Engineer: The target is a predicted GNAT family N-acyltransferase from Ignavigranum ruoffiae: MNVSVSFGDQSPIYQDARSIRQTVFVKEQGIDPDIEWDQLDGESYHFVAYLDQTPVATCRLHLDANSSRAHLQRFAVKLEARQQSVGRALLTQMEAWAKDQGIDYIYLSAQQSALPFYLKSNYRQSKEPTFIEAGILHQNLYKSLT

The starting antibody Fv, numbered sequentially along each chain, is: VH: EVQLVESGGGLVKPGGSLKLSCTASGFTFSSFAMSWVRQTPEKRLEWVAFINASGSRKYYPDTVKGRFTISRDNAENTLYLQMSSLKSEDTAIYYCARTRLGLSLYWGLGTTLTVSS VL: DIQMTQSPSSLSASLGGRVTITCKASQDITQFVAWYQHKPGKGPRLLIHYASNLAPGIPSRFSGSGSGRDYSFSISNLEPEDVATYYCLQFNKKRSFGAGTKLELK

Predicted structure:
């Protein structure tokens, strides 16, 4: 498995990330396109995992202004590649890249169904209350990159 | 304005030790990763140390690993490079740099280390 | 580690002219490349980041391009202040500099 990263919305890597997000979030999950395409892609880092040159998983990091904190968003694995090893390998390689760039803290809002995946990867639950977004219950999670 | 001022360079014999300092001002020092980069007499630039904002993570290339230690005092806005077992190839101008996303926009003027008999 | 092969090692050019410097990465660096200017007695100066983006305050006569492993940096309308050594830097995985290009005026 190979993970590639690019910045912004003008790269072939972003095109692969966009295609995966369209398939998983918009088509499969029915997320409103106006919510999915939130205009942050031009300011974000996009990661894509490839199996034999086939793009199978993606995630997005948006770096907070004037800090070493980053927001993990848009984590998706295509149906045919849904094994915890692909998603976990992407998460691990993204975290290693983030460390090398000086990012010290990753935070996210996980859908309830994804909570075990992140907790198994040593993300911790925030004390902030759970909330509903797009009809789905979410939990805020975080991880310090020591 | 962002300012980075290196100090502590000098002449040292091979096998010796020296500690460099870099005083930062004009920004929230504790919020940024920092790096040391050196320019050799052959005009090559080499990354030699990285430290994250909290100081909990430190990285080095193999050429200096085990001999150099980067550290920071966030209360005093100061970055350090402790160098030991110095070799002639460590002769260089050493720059302190503020690092964000793998890049350094702000650099000091450098301090010179000469390792010679 | 990713190696950056920078060419040429030195250049001589006339005022008002144009020069081009290249860097080839040992693997795809997905445009995570920066270009620095360095003059004696000063810290390095960031000119270009992410292959083609001008750093703040840098005039448009500096430019960069490329993708994959192959990247280029150009200075047009050369001025006396452009006498310096120029370096590429990859920052896709860790950081590594090219060997530098010394620019002189004829």
């Amino acid at each position: 498995m190979n993970v590639s990263v690019s910045f912004g919305d003008q790269s072939p890597i972003y095109q692969d990330a966009r295609s995966i997000r369209q398939t998983v979030f918009v088509k499969e999950q029915g997320i409103d396109p106006d919510i999915e395409w939130d205009q942050l892609d031009g300011e974000s880092y996009h990661f894509v995992a490839y199996l034999d040159q086939t793009p199978v998983a993606t995630c997005r990091l948006h770096l907070d202004a004037n800090s070493s904190r980053a927001h993990l968003q848009r984590f998706a694995v295509k149906l045919e590649a849904r094994q915890q090893s692909v998603g976990r390998a992407l998460l691990t390689q993204m975290e290693a890249w983030a460390k090398d760039q000086g990012i010290d803290y990753i935070y996210l809002s996980a859908q309830q169904s994804a909570l075990p995946f992140y907790l198994k990867s040593n993300y911790r639950q925030s004390k902030e209350p759970t909330f509903i977004e797009a009809g789905i219950l979410h939990q805020n999670l975080y991880k310090s990159l020591t | 304005e962002v300012q980075l001022v290196e100090s502590g360079g000098g002449l040292v014999k091979p096998g010796g030790s020296l500690k460099l300092s870099c005083t930062a001002s004009g920004f929230t020092f504790s919020s940024f990763a920092m790096s040391w980069v050196r320019q050799t007499p052959e005009k090559r630039l080499e990354w030699v140390a990285f430290i994250n904002a909290s100081g909990s993570r430190k990285y080095y290339p193999d050429t200096v690993k085990g001999r150099f230690t980067i550290s920071r005092d966030n209360a005093e806005n100061t970055l350090y490079l402790q160098m030991s077992s110095l070799k002639s190839e460590d002769t260089a101008i050493y720059y302190c740099a503020r690092t964000r996303l793998g890049l350094s926009l702000y650099w000091g003027l450098g301090t010179t280390l000469t390792v010679s008999s | 580690d990713i190696q950056m092969t920078q060419s040429p090692s030195s250049l001589s050019a006339s005022l008002g002219g144009r020069v081009t410097i290249t860097c080839k990465a040992s693997q795809d660096i997905t445009q995570f490349v920066a270009w620095y200017q360095h003059k004696p007695g000063k810290g390095p100066r960031l000119l270009i980041h992410y292959a083609s983006n001008l750093a703040p305050g840098i005039p448009s006569r500096f430019s960069g391009s490329g993708s994959g492993r192959d990247y280029s940096f150009s200075i047009s309308n050369l001025e006396p202040e452009d006498v310096a050594t120029y370096y590429c830097l990859q920052f896709n995985k860790k950081r590594s500099f090219g060997a530098g290009t010394k620019l002189e005026l004829k």

Analyst: All structures and outcomes here are computed predictions about the interface, not measurements.

Engineer: Does heavy S56H help or hurt?

Analyst: It is predicted to hurt badly. The serine, in CDR-H2, only grazes target T146, yet with histidine the antibody cannot be placed reliably on the target. The ring may be too bulky, but that faint contact doesn't explain so large a loss. The starting sequence remains the working design.

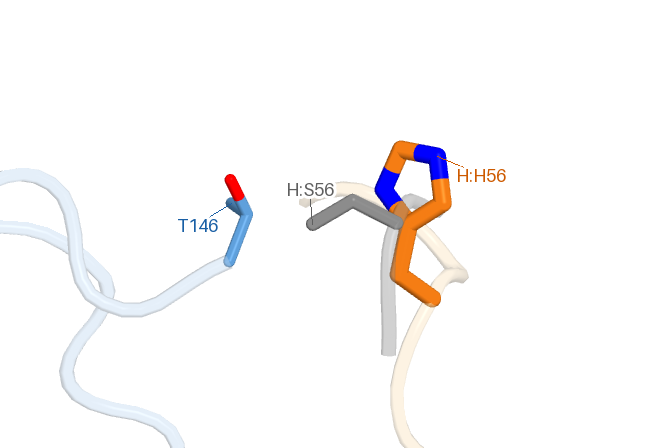
Heavy S56H is shown near target T146, with the old side chain gray, the new one orange and the target blue. Dashes in these pictures mark polar contacts in a single prediction; the text follows the consensus of the predictions, so the two can differ.

Engineer: Is heavy A33F tolerated without loss of predicted affinity?

Analyst: Yes, and predicted affinity even improves. Alanine in CDR-H1 hardly reaches target G102, whereas phenylalanine rests against both S68 and G102, probably filling empty space. Nearby, heavy N52 gains a hydrogen bond to the target G102 backbone and heavy S54 gains one to target D104, although some other CDR-H2 contacts go. The change joins the working design.

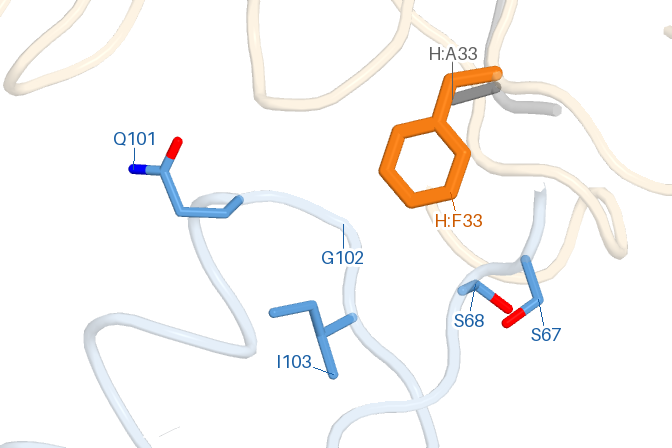
Heavy A33F is shown with target S67, S68 and G102, the old binder overlaid on the new pose.

Engineer: Should I expect heavy G102R to boost binding?

Analyst: Yes, a boost is predicted. This CDR-H3 glycine has no lasting contact with the target, while arginine forms a salt bridge with target D100. Its neighbor, heavy L101, also gains packing against target Q101 and I103, so the charge pair may help seat the loop. The arginine is kept.

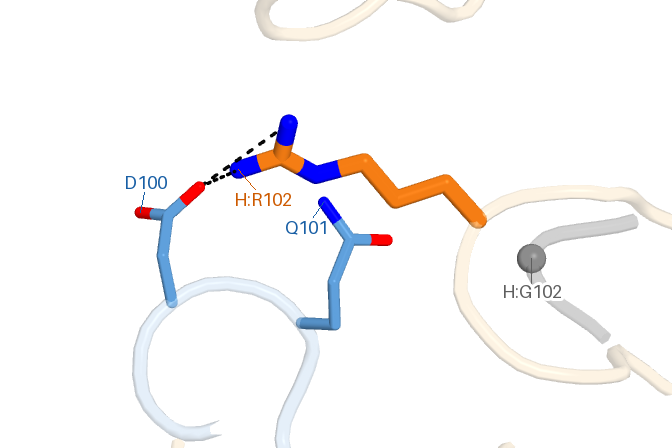
Heavy G102R is shown with target D100 and Q101.

Engineer: Does heavy F33L improve modelled binding to the target?

Analyst: No, it makes modelled binding worse. Phenylalanine now lies across target S67, S68 and G102, and leucine holds only G102. New packing elsewhere doesn't compensate. A flat ring apparently spans these two target loops better than a branched side chain, so phenylalanine stays.

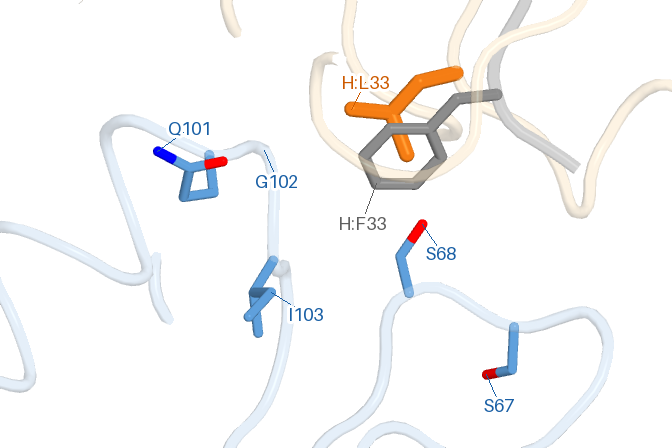
Heavy F33L is shown with target S67, S68 and G102.

Engineer: True or false: heavy N52L with heavy S54M makes the antibody a weaker binder in the predictions.

Analyst: True, it is predicted to become weaker. In CDR-H2, leucine still touches target G102 but loses the asparagine's hydrogen bond to that backbone. Methionine gives up the serine's hydrogen bond to target D104 and finds no stable partner. This patch seems to prefer polar groups, though the step can't divide the blame. Neither change is kept.

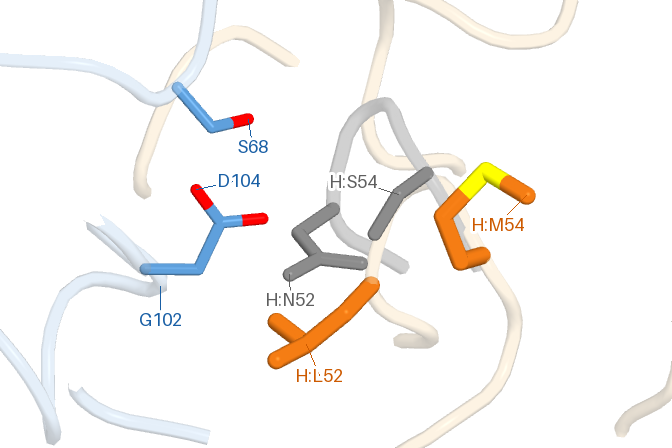
Heavy N52L and S54M are shown with target S68, G102 and D104.

Engineer: Can the heavy R100F variant be expected to out-bind the working design?

Analyst: No, it is predicted to fall short. The CDR-H3 arginine lies against target L63 and S67 and hydrogen-bonds to the D64 backbone. Phenylalanine, whose ring cannot donate that bond, meets target N66 instead. Losing the long, polar side chain probably loosens the hold on this loop, and arginine stays.

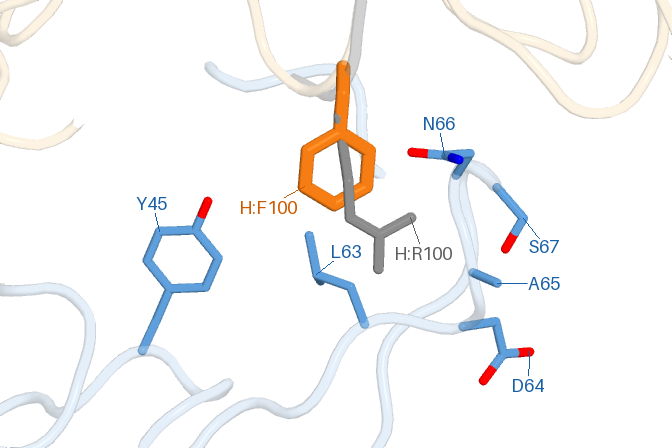
Heavy R100F is shown with target L63, D64, N66 and S67.

Engineer: Does heavy L101Y help or hurt?

Analyst: It hurts greatly in the prediction. This CDR-H3 leucine nestles among target Y45, L63, Q101 and I103, and with tyrosine no dependable arrangement of the complex emerges. I infer that this largely nonpolar site poorly accommodates a longer, rigid side chain with a hydroxyl tip. Leucine is retained.

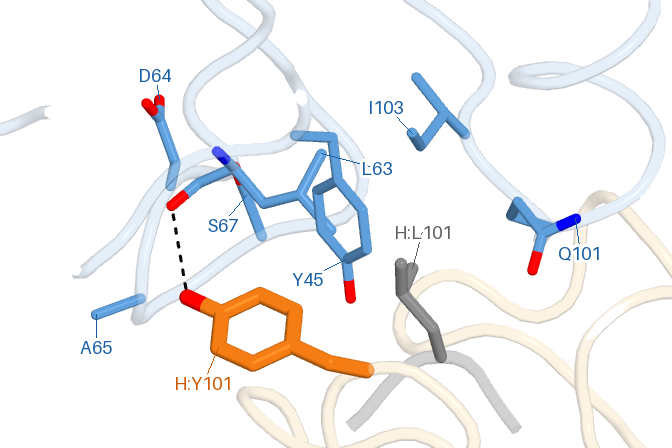
Heavy L101Y is shown with target Y45, L63, Q101 and I103.

Engineer: Is heavy L101Y tolerated when paired with light T30S?

Analyst: No, much of the predicted affinity is lost. In the working design, light T30 in CDR-L1 hydrogen-bonds to the target V5 backbone and touches target I13. The variant's placement is too uncertain to assign contacts. Tyrosine alone already does comparable harm, so this step says little about serine. Both are dropped.

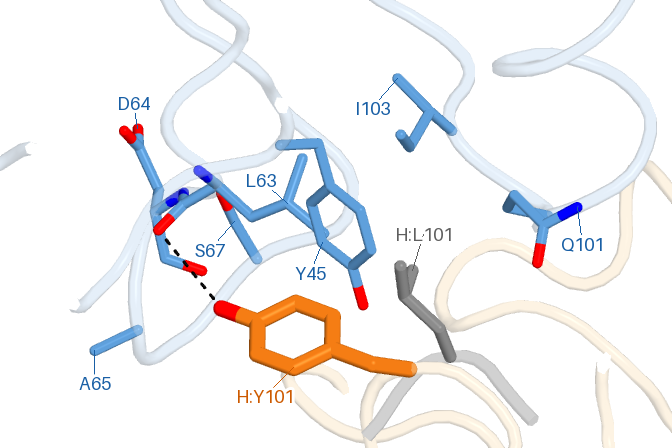
Heavy L101Y, one of the paired changes, is shown with target Y45, L63, Q101 and I103.

Engineer: Should I expect heavy S31D plus heavy R57I to boost binding?

Analyst: Yes, a large boost is predicted. In CDR-H1, aspartate loses the serine's backbone-to-backbone hydrogen bond with target S67 and merely brushes that loop. In CDR-H2, arginine touches target K99 and hydrogen-bonds to the I103 and L145 backbones, while isoleucine instead settles against target G102, D104 and T146.

Meanwhile, heavy F50 gains packing with target G102, heavy Y59 with target K99, and the heavy R102 backbone bonds to target Q101. A closer overall fit may outweigh the lost hydrogen bonds, but neither change can be credited alone. Both enter the working design.

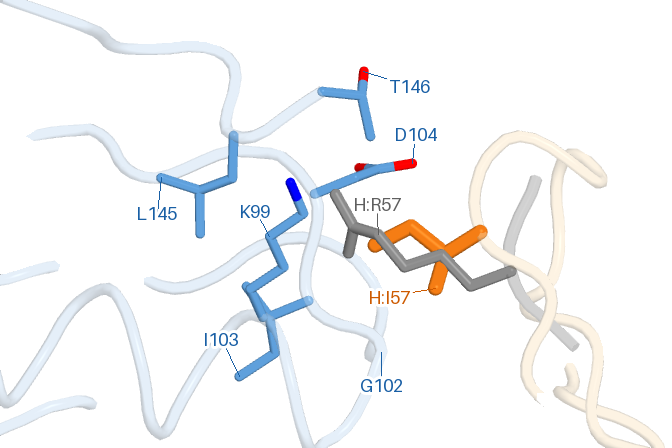
Heavy R57I is shown with target K99, G102, I103, D104, L145 and T146.

Engineer: On this background, does heavy L101Y improve computed binding?

Analyst: No, computed binding is far worse. Where leucine fits against target Y45, L63, Q101 and I103, tyrosine only skims Y45. Heavy R100 also leaves target S67, and heavy R102 loses its backbone bond to target Q101, suggesting that a poor fit disturbs the surrounding loop. Leucine stays.

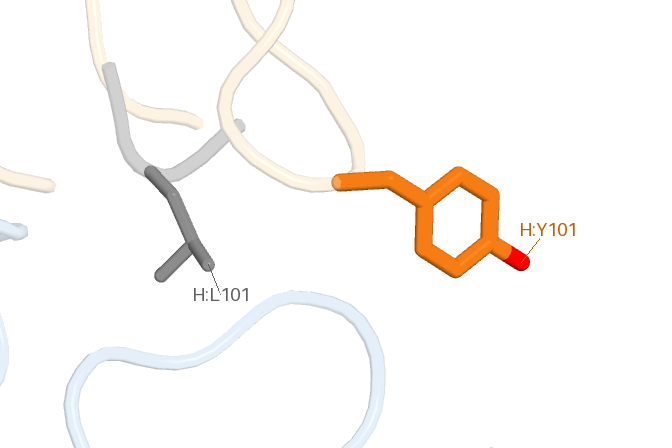
Heavy L101Y is shown with the old binder overlaid on the new pose.

Engineer: True or false: heavy F33H weakens predicted binding.

Analyst: False; predicted binding barely shifts. Histidine covers target S67, S68 and G102 just as phenylalanine does, which supports the idea that a flat ring matters. It adds a hydrogen bond to the target Q101 backbone, but heavy L101 loses contact with target I103, and such shifts may cancel. The working design keeps phenylalanine.

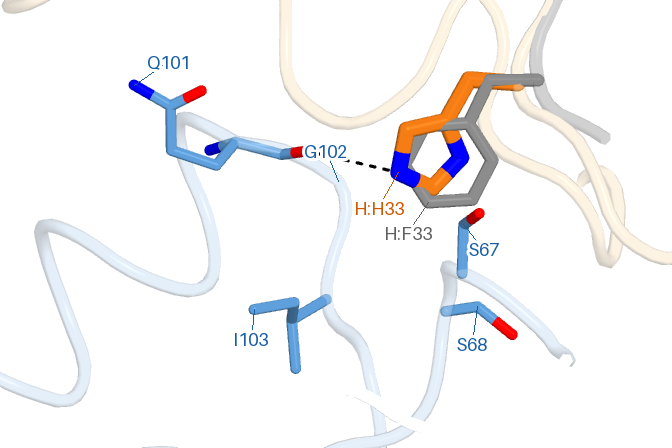
Heavy F33H is shown with target S67, S68, Q101 and G102.

Engineer: Can the heavy Y59I variant out-bind the working design in the predictions?

Analyst: No, its predicted binding falls short. The CDR-H2 tyrosine lies along target K99 and D100 and hydrogen-bonds to the K99 backbone. Isoleucine retains only the D100 contact, and some CDR-H3 contacts disappear too. Tyrosine's reach and hydroxyl probably both count, so it remains.

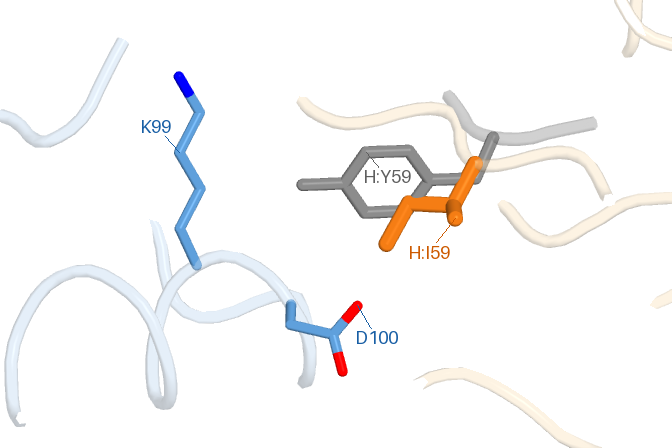
Heavy Y59I is shown with target K99 and D100.

Engineer: Does light N53R help or hurt?

Analyst: Neither, as modelled. Asparagine in CDR-L2 scarcely meets target F7. Arginine presses against it, hydrogen-bonds to the target G42 backbone and forms a salt bridge with target E43. These contacts don't explain the tie, though immobilizing a flexible side chain and stripping away its water may offset them. The change isn't adopted.

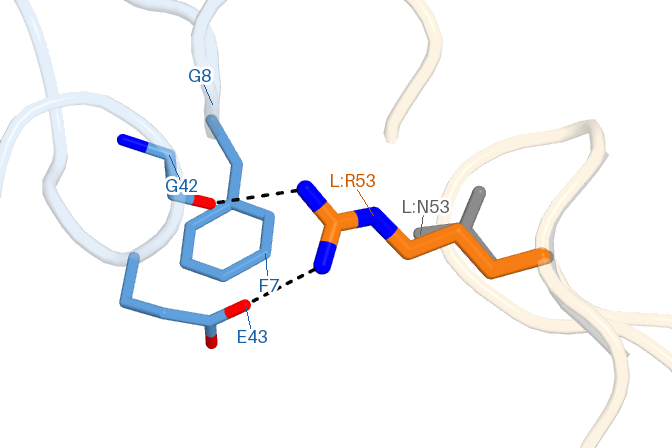
Light N53R is shown with target F7, G42 and E43.

Engineer: Are heavy L101P and light R95L tolerated together?

Analyst: Yes, with predicted affinity about unchanged. Proline keeps the leucine's contacts with target L63 and Q101 but not Y45 or I103. Light position 95, in CDR-L3, makes no consistent target contact either way. A compact nonpolar residue may fit where tyrosine cannot, although the light change could mask a cost. Neither is carried forward.

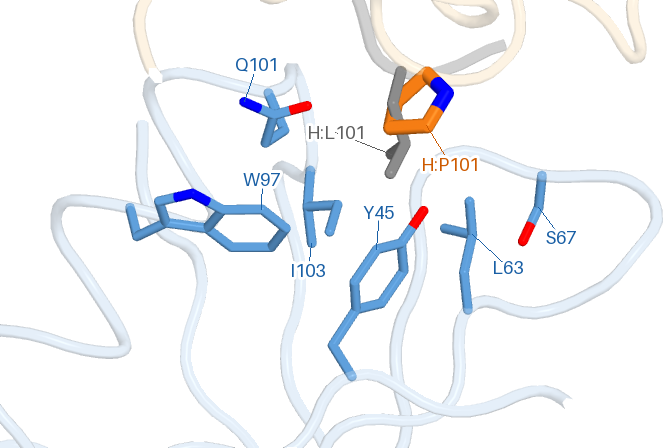
Heavy L101P is shown with target Y45, L63, Q101 and I103.

Engineer: Should I expect heavy R100E to boost binding?

Analyst: No, expect a steep decline. Arginine rests on target S67, which glutamate hardly reaches. Heavy R102 also loses its salt bridge and hydrogen bond to target D100, along with its backbone bond to target Q101. A negative charge may be unwelcome near target D64 and unsettle CDR-H3. Arginine stays.

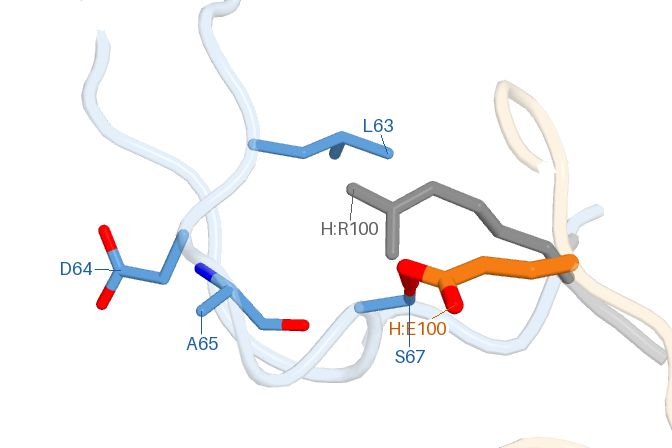
Heavy R100E is shown with target L63, D64, A65 and S67.

Engineer: Which design comes out best overall?

Analyst: The one carrying heavy S31D, A33F, R57I and G102R. It has a confidently modelled interface and is predicted to bind far better than the start: VH: EVQLVESGGGLVKPGGSLKLSCTASGFTFSDFFMSWVRQTPEKRLEWVAFINASGSIKYYPDTVKGRFTISRDNAENTLYLQMSSLKSEDTAIYYCARTRLRLSLYWGLGTTLTVSS VL: DIQMTQSPSSLSASLGGRVTITCKASQDITQFVAWYQHKPGKGPRLLIHYASNLAPGIPSRFSGSGSGRDYSFSISNLEPEDVATYYCLQFNKKRSFGAGTKLELK

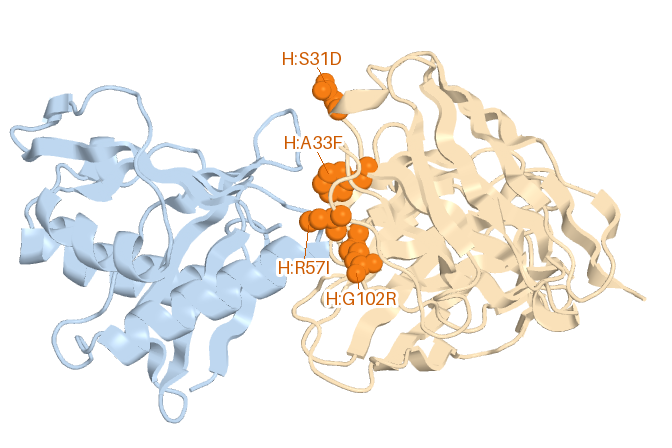
The whole final complex is shown with the target pale blue, the binder pale orange and the changed side chains as orange spheres.

Engineer: What does this target want from a binder?

Analyst: The predictions favor a close fit around target K99 through D104 and the loop from L63 to S68. That means a flat ring, phenylalanine or histidine, at heavy 33. In CDR-H2, they favor small polar residues at heavy 52, 54 and 56, which all hydrogen-bond to target D104 in the final design, and tyrosine at heavy 59. Isoleucine at heavy 57 is favored together with aspartate at heavy 31.

In CDR-H3, they favor arginines at heavy 100 and 102, the latter pairing with target D100, around a modest nonpolar residue such as leucine at heavy 101. Light T30, F32 and Y50 cover the target strand from V5 to F7, and the CDR-L3 backbone bonds to target W97, D100 and Q101, though no step isolates their value.

The predictions argue against tyrosine at heavy 101, histidine at heavy 56, glutamate or phenylalanine at heavy 100, aliphatic replacements for the rings at heavy 33 and 59, and making heavy 52 and 54 nonpolar together.